User: The target is a putative endonuclease from Pseudomonadota.

Target sequence: MTWLVYLLECADGSYYAGITNRLEHRLEAHNSGEGARYTRSRRPVTVIATQTHSDRSEASKAEARLKRLPRSQKRAFFET

Starting antibody Fv: VH: QVQLQESGPGLVKPSETLSLTCTVSGFSITSYNLHWVRQAPGKGLEWLGVINPSGLTGYNTPFTSRLTISVDTSKNQFSLKLSSVTAADTAVYYCARDDFFGFDHWGQGTLVTVSS VL: EIVLTQSPDFQSVTPKEKVTITCRASQSVYKNLHWYQQKPDQSPKLLIKHASTLESGIPSRFSGSGSGTDFTLTINSLEAEDAATYYCQQSLQSPYTFGQGTKLEIK

Modelled complex:
């Protein structure tokens, strides 16, 4: 089962990071207001990057590293 | 005015290392992701890799063992080294700037020929 | 890796006609799809970013549309200087990939 770390750009230009094994469902939840408090007030959101991981544990570790990065480095995380 | 300019030898012998430098002006090298892209004669574009403002790199899968991208911020330059070249590495090499929404500025390109 | 397939590979077009070029991704790239123009012996030039946003300085006859897996570049009234090869490129997921290109010629 493939897990993803994903990065969203919110309507206000801010970023939101998360993990999922069902990205389409997760994106629909965010844009319907059922995803997260942070994104609910910043809709619509768009996916700007993803990174594939073999399981949830590895995706969670990557998400933790991503969340510690400053905004200017978050998208670059997915390119490297 | 944003500019990128590739430089380096146009001819490299098989098995040696291809080495190119991209010199940038009109922007801070520490503010953008910087990419190398190549195009074999008569062929399409092939992404090689990227270096980000913090110096982290990402490489296209076929090149992970042969490609090194590095940056020299004091000279406003970043570089490509591709080891163990063959005739298949003959191409025009481009450096390009990325603002996260496409490659908005490109160098003019430099042809590198791998031949004995 | 995400494969981008363009159609057609080649098109011969009369000036002032509408031209449509398509790009299909092997999996959803959302709106992370960009279009470039490359004239002979020149560097690629960014035309459309993020599926539909026109790059500064690009004529308004160019437009882009689509999301997910199906994308279209449109030239509404072709001009002679539009003869070039056009590439799509995705930025959702490394490695970044380009379509194989669509060459437009003037009849």
């Amino acid at each position: 089962m493939t897990w993803l770390v994903y990065l969203l750009e919110c309507a206000d230009g801010s970023y939101y990071a998360g993990i999922t094994n069902r990205l389409e469902h997760r994106l629909e939840a965010h844009n319907s207001g059922e995803g997260a408090r942070y994104t609910r007030s910043r809709r619509p959101v768009t996916v700007i990057a993803t990174q594939t991981h073999s399981d949830r544990s590895e995706a969670s570790k990557a998400e933790a590293r991503l969340k510690r990065l400053p905004r200017s480095q978050k998208r670059a995380f997915f390119e490297t | 005015q944003v500019q990128l300019q590739e430089s380096g030898p146009g001819l490299v012998k098989p098995s040696e290392t291809l080495s190119l430098t991209c010199t940038v002006s009109g922007f801070s090298i520490t503010s953008y992701n910087l990419h190398w892209v190549r195009q074999a004669p008569g062929k399409g574009l092939e992404w090689l890799g990227v270096i980000n403002p913090s110096g982290l790199t990402g490489y296209n899968t076929p090149f992970t063992s042969r490609l090194t991208i590095s940056v020299d911020t004091s000279k406003n330059q970043f570089s490509l080294k591709l080891s163990s070249v063959t005739a298949a590495d003959t191409a025009v090499y481009y450096c390009a700037r990325d603002d996260f929404f496409g490659f908005d500025h490109w160098g003019q390109g430099t042809l590198v020929t791998v031949s004995s | 890796e995400i494969v981008l397939t363009q159609s057609p590979d080649f098109q011969s077009v009369t000036p002032k006609e509408k031209v449509t070029i398509t790009c299909r991704a092997s999996q959803s790239v959302y709106k992370n799809l960009h279009w470039y123009q490359q004239k002979p012996d020149q560097s690629p030039k960014l035309l459309i970013k993020h599926a539909s946003t026109l790059e500064s300085g690009i004529p308004s006859r160019f437009s882009g549309s689509g999301s997910g897996t199906d994308f279209t570049l449109t030239i509404n009234s072709l001009e002679a200087e539009d003869a070039a090869t056009y590439y799509c490129q995705q930025s959702l997921q490394s490695p970044y990939t380009f379509g194989q290109g669509t060459k437009l010629e003037i009849k």

Reply: All structures and binding outcomes here are predictions, with no affinity measurements behind them.

User: Numbering each chain sequentially, what happens in the first trial, light Y30A with light L92Y?

Reply: Light Y30 rests against target L23, E24, L27 and V47 and hydrogen-bonds to E24. Light L92 lies on target A49 and T50, pairing backbones with T50. The variant ranks far lower than the start and has no reliable pose. Alanine probably leaves a largely hydrophobic patch uncovered, though either swap could contribute.

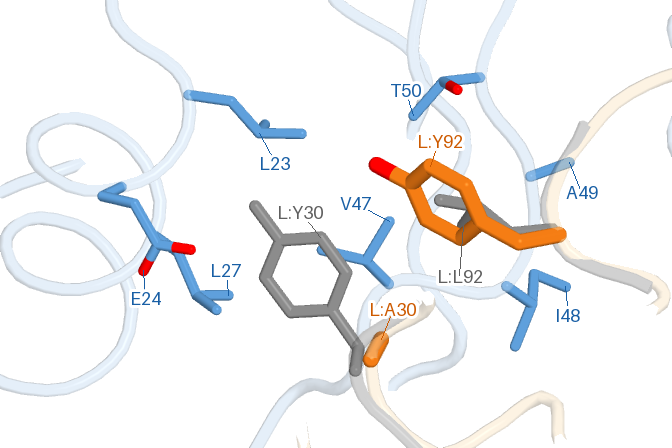
Light Y30A and L92Y are overlaid on the starting pose near target L23, E24, A49 and T50, with old side chains gray, new ones orange and target residues blue. Each close-up shows one of several predicted models, with close polar atoms joined by dashes; the text goes by what most predictions agree on, which may be fewer bonds.

User: What about light Y30G alone?

Reply: This removes the same ring and its hydrogen bond to target E24, and is expected to reduce affinity sharply. The complex cannot be modelled with confidence. Lost packing is a likely cause, perhaps compounded by glycine loosening the loop.

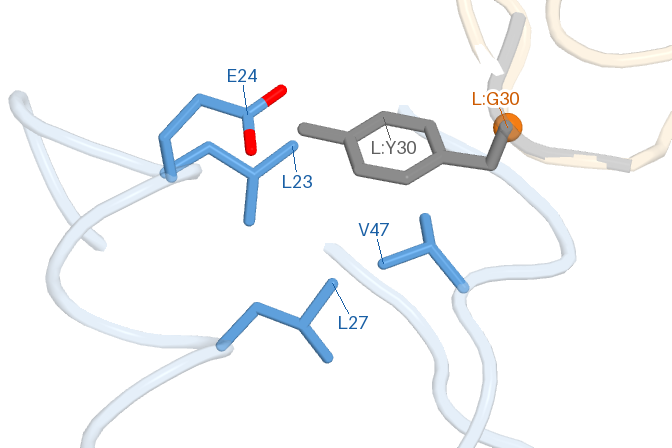
Light Y30G is overlaid on the starting pose beside target L23, E24, L27 and V47.

User: How does light Q93T fare?

Reply: Light Q93 hydrogen-bonds to T50 and T52 on a target strand. The variant ranks about level, so the start remains the running best. Threonine bonds to the backbone of target T50 instead, suggesting that a shorter polar side chain can serve here.

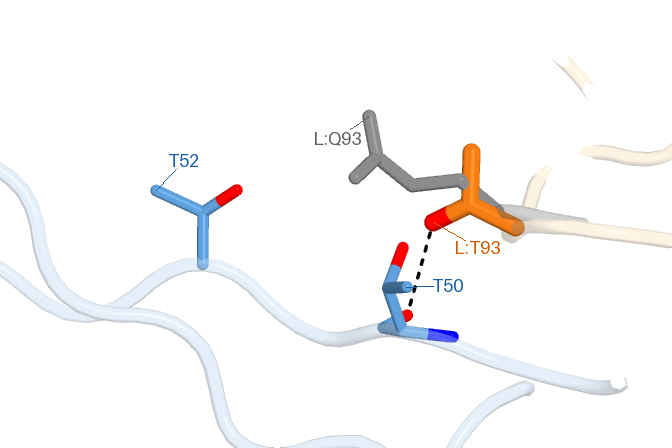
Light Q93T is shown with target T50 and T52.

User: And light Q93Y together with light S94R?

Reply: Light Q93 holds those strand contacts, while light S94 only grazes target F78 and E79. The pair makes a poorer predicted binder and is dropped. No dependable pose shows the new contacts. Both side chains grow, so crowding is plausible, but their effects are not separated.

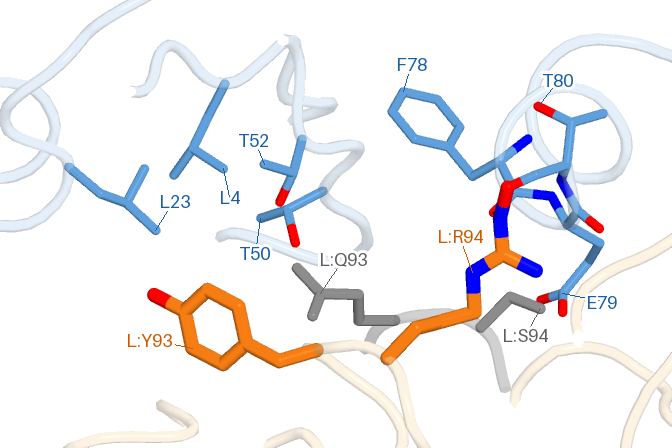
Light Q93Y and S94R appear with target T50, T52, F78, E79 and T80.

User: What comes of heavy L56Y with light Y30I?

Reply: Heavy L56 leans on target T80, and light Y30 covers the patch around target L23 and L27. This variant ranks far below the start, and its placement is uncertain. Isoleucine is hydrophobic but lacks tyrosine's reach and hydroxyl, which may matter, although the heavy swap could also be responsible.

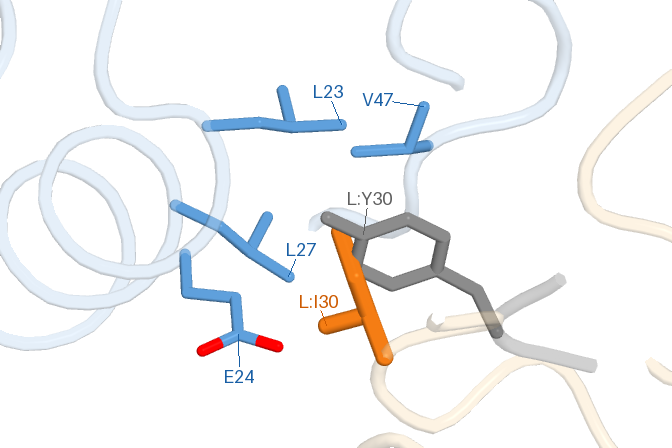
Light Y30I is shown beside target L23, E24, L27 and V47.

User: What do heavy S54N and light S91G do?

Reply: Heavy S54 has no consistent target contact, and light S91 just brushes target I48. Predicted affinity is essentially unchanged, and neither swap is kept. Heavy N54 still finds no steady partner, and light G91 remains marginal. Light Y96 loses its hydrogen bond to target E79, with no evident net cost.

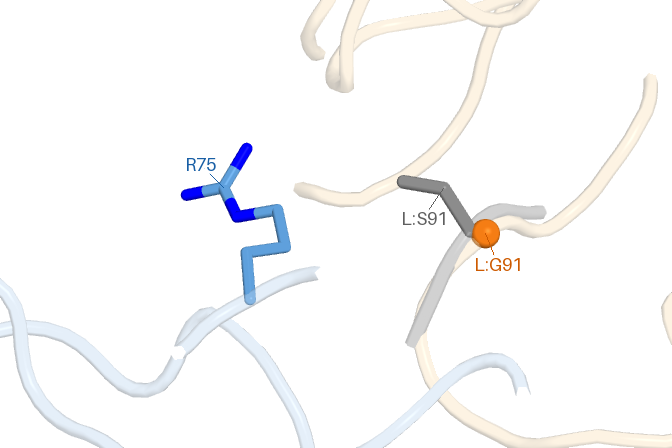
Light S91G is drawn with target R75.

User: How about heavy G58D plus heavy F100A?

Reply: Heavy G58 skims target E79 and T80, while heavy F100 lies against target R75 and hydrogen-bonds to it through its own backbone. The result is a much poorer predicted binder, with no trustworthy pose. Aspartate might repel target E79, and alanine might give up useful packing; either could explain the drop.

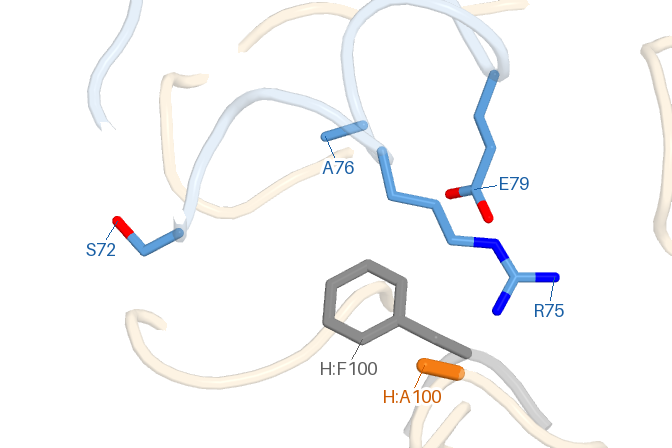
Heavy F100A is overlaid on the starting pose near target S72, R75, A76 and E79.

User: What if heavy F100W is paired with light H50Y?

Reply: Heavy F100 again starts against target R75, and light H50 has only glancing contact with target I48. The ranking hardly moves, so the start stays the running best. Tryptophan spreads over target Y15, I48 and R75, light Y50 hydrogen-bonds to target T46, and heavy D98 gains a salt bridge to target R75. The contacts do not explain why these additions bring no gain.

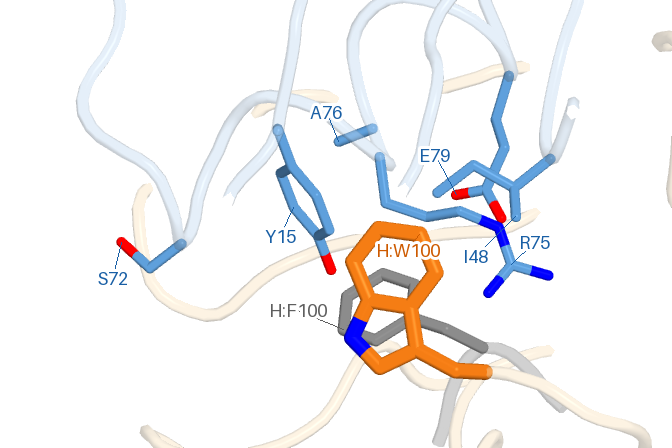
Heavy F100W appears among target Y15, I48, R75 and E79.

User: And heavy S54L with heavy F100R?

Reply: Heavy S54 lacks a steady partner, and heavy F100 has its packing and backbone bond with target R75. Together the swaps are expected to enhance affinity, and this becomes the running best. Leucine reaches target Q73. Arginine still lies against target R75 and forms a salt bridge with target E9, though it approaches the like-charged target R71. Added packing, charge pairing or both may be helping.

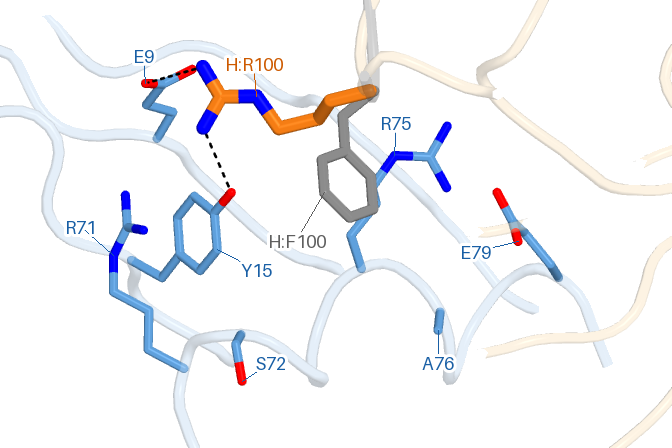
Heavy F100R is shown with target E9, Y15, R71 and R75.

User: On that design, what does heavy N33W do?

Reply: Heavy N33 touches target E79 and hydrogen-bonds to it. The swap ranks higher and is carried forward. Tryptophan keeps a bond to E79 and extends over target R75 and A76. Heavy N52 now also bonds to target E79, and heavy L54 meets target A76. These gains may outweigh changes at heavy R100, which loses its salt bridge and trades a nearby positive charge at target R71 for one at R75.

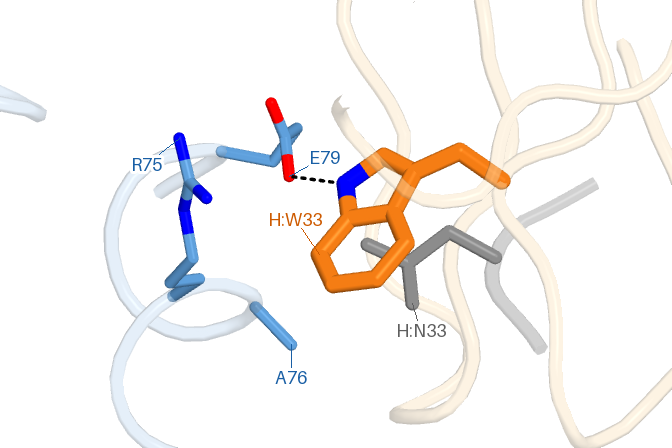
Heavy N33W is drawn beside target R75, A76 and E79.

User: What happens with heavy R100Y and light N32L?

Reply: Heavy R100 rests on target R75 despite their like charges, and light N32 hydrogen-bonds to the backbone of target V47. This pair is expected to reduce affinity greatly and is not kept. Its binding arrangement is unresolved. Leucine's side chain cannot make that hydrogen bond, a plausible cost, but losing arginine may matter too.

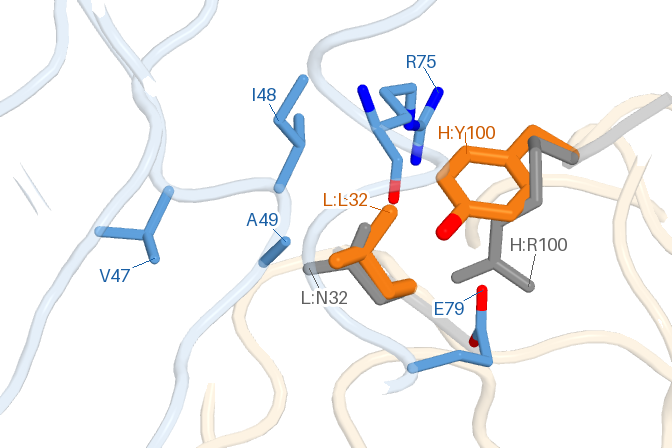
Heavy R100Y and light N32L are overlaid on the earlier pose near target V47, I48 and R75.

User: What about light Q93Y by itself?

Reply: In the running best, light Q93 hydrogen-bonds to target T50. Tyrosine ranks far lower, and no convincing pose emerges. Since threonine is tolerated in the starting design, a bulky, rigid ring probably fits badly beside this strand.

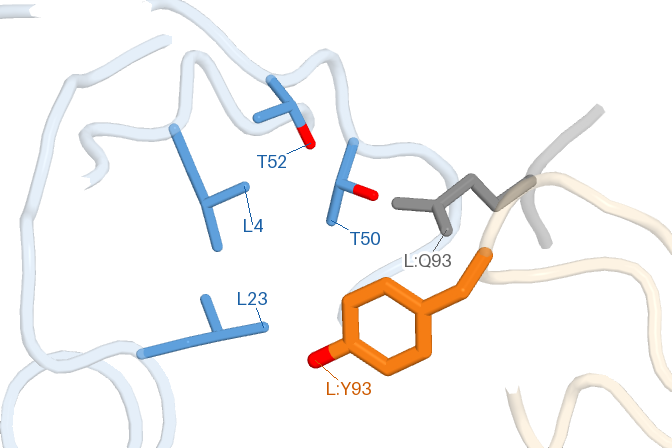
Light Q93Y appears with target L4, L23, T50 and T52.

User: How does heavy W33S compare?

Reply: Heavy W33 covers target R75 and A76 and bonds to target E79. Serine gives a better predicted binder, the new running best. It retains the E79 bond, while heavy R100 regains its salt bridge to target E9 and heavy L54 reaches target L69. On the other hand, light L92 loses some packing, and heavy D98 sits near the like-charged target E79. Bulk seems unnecessary, and a small donor may let neighbours settle, but the contacts do not fully explain why both serine and tryptophan outrank asparagine.

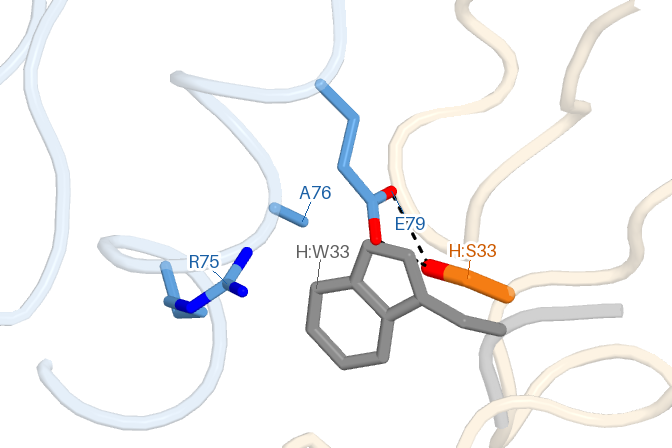
Heavy W33S is shown beside target R75, A76 and E79.

User: What follows from heavy G58T with heavy R100D?

Reply: Heavy G58 lies at the fringe of target E79 and T80. Heavy R100 now pairs with target E9, hydrogen-bonds to target Y15 and rests on target R75, near R71. The variant ranks far lower and is set aside. Aspartate keeps only the R75 packing. Threonine bonds to the backbone of target E79, but the bonds from heavy N52 to target E79 and light Q93 to target T52 disappear. Reversing the charge near target E9 is a likely cost, though threonine may also disturb its loop.

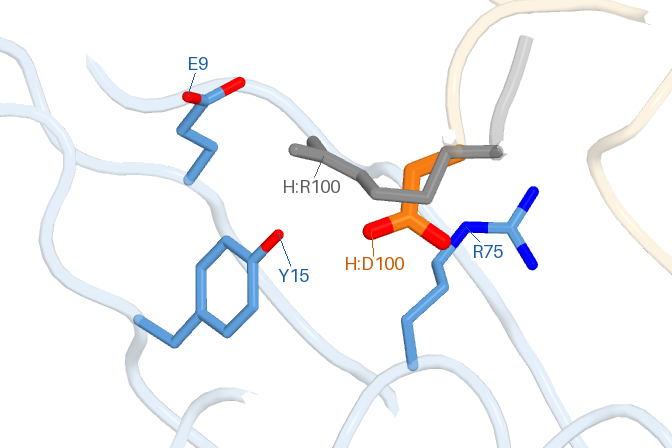
Heavy R100D is drawn with target E9, Y15 and R75.

User: And light Y30Q?

Reply: Light Y30 still spans target L23, E24, L27 and V47, with its hydrogen bond to E24. Glutamine makes a far poorer predicted binder, so tyrosine stays. The new side chain preserves that bond and touches L27 and V47, but no longer packs against L23 or E24. Hydrogen bonds to target R75 and E79 are also lost elsewhere. The E24 bond alone appears insufficient, suggesting that the broad ring helps seat the antibody.

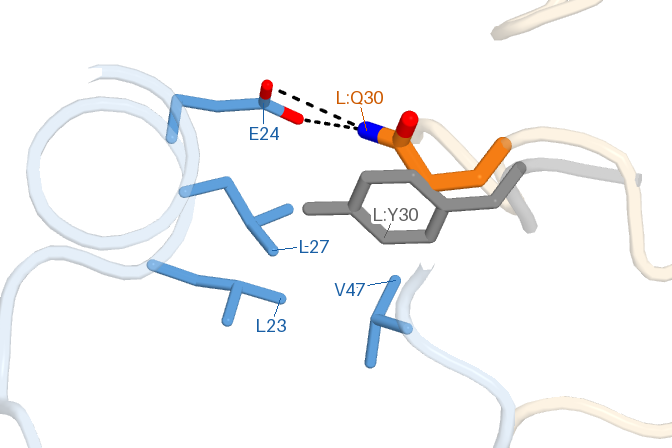
Light Y30Q appears beside target L23, E24, L27 and V47.

User: What do heavy D98T and heavy G102T do together?

Reply: Heavy D98 holds a negative charge close to target E79, and heavy G102 makes no lasting target contact. The pair is expected to enhance affinity and joins the running best. Heavy T98 hydrogen-bonds to target E79, while heavy T102 still has no steady partner. Heavy S33 gains packing against target E79 and heavy V50 against target T80, and the heavy N52 bond shifts to E79's backbone. Some packing against target A76 is lost. Replacing repulsion with a hydrogen bond is the likeliest benefit, although heavy T102 could help by shaping the loop.

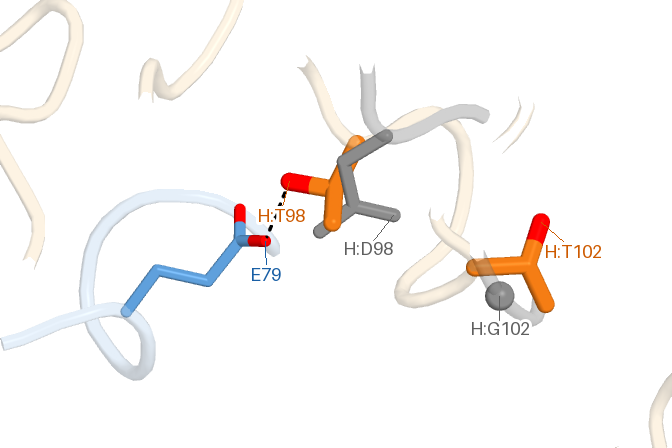
Heavy D98T and G102T are shown with target E79.

User: Which design is best overall?

Reply: It is the one carrying heavy N33S, S54L, D98T, F100R and G102T relative to the start, with the light chain unchanged. It ranks far higher than the start, and its interface is predicted with confidence.

Final sequence: VH: QVQLQESGPGLVKPSETLSLTCTVSGFSITSYSLHWVRQAPGKGLEWLGVINPLGLTGYNTPFTSRLTISVDTSKNQFSLKLSSVTAADTAVYYCARTDRFTFDHWGQGTLVTVSS VL: EIVLTQSPDFQSVTPKEKVTITCRASQSVYKNLHWYQQKPDQSPKLLIKHASTLESGIPSRFSGSGSGTDFTLTINSLEAEDAATYYCQQSLQSPYTFGQGTKLEIK

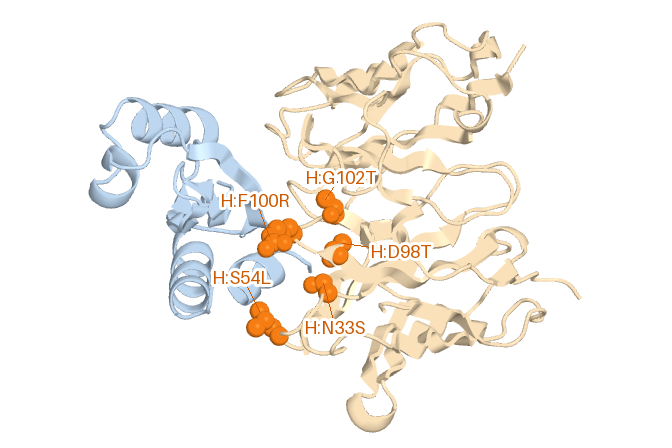
The whole final complex is shown with the target pale blue, the binder pale orange and the side chains that differ from the start as orange spheres.

User: What does this target want from a binder?

Reply: On the light chain, the predictions favor Y30 covering target L23, L27 and V47 while bonding to E24. Along the target strand, they favor a modest polar side chain at light 93, either glutamine or threonine. Light N32 and L92 add packing and bonds to that strand's backbone, though neither is tested alone.

On the heavy chain, they favor small, neutral hydrogen-bond donors at 33 and 98 facing target E79, against which heavy V50, heavy F101 and light Y96 also pack. Leucine at heavy 54 covers target L69, Q73 and F77, and a large side chain at heavy 100 lies against target R75. Arginine is the one retained there, but its salt bridge to target E9 comes and goes and is absent from the final model. The support for heavy 54, 98 and 100 comes only from paired swaps.

The predictions argue against giving up the ring at light 30 or placing tyrosine at light 93. More tentatively, they disfavor leucine at light 32, alanine or aspartate at heavy 100, and acidic side chains near target E79.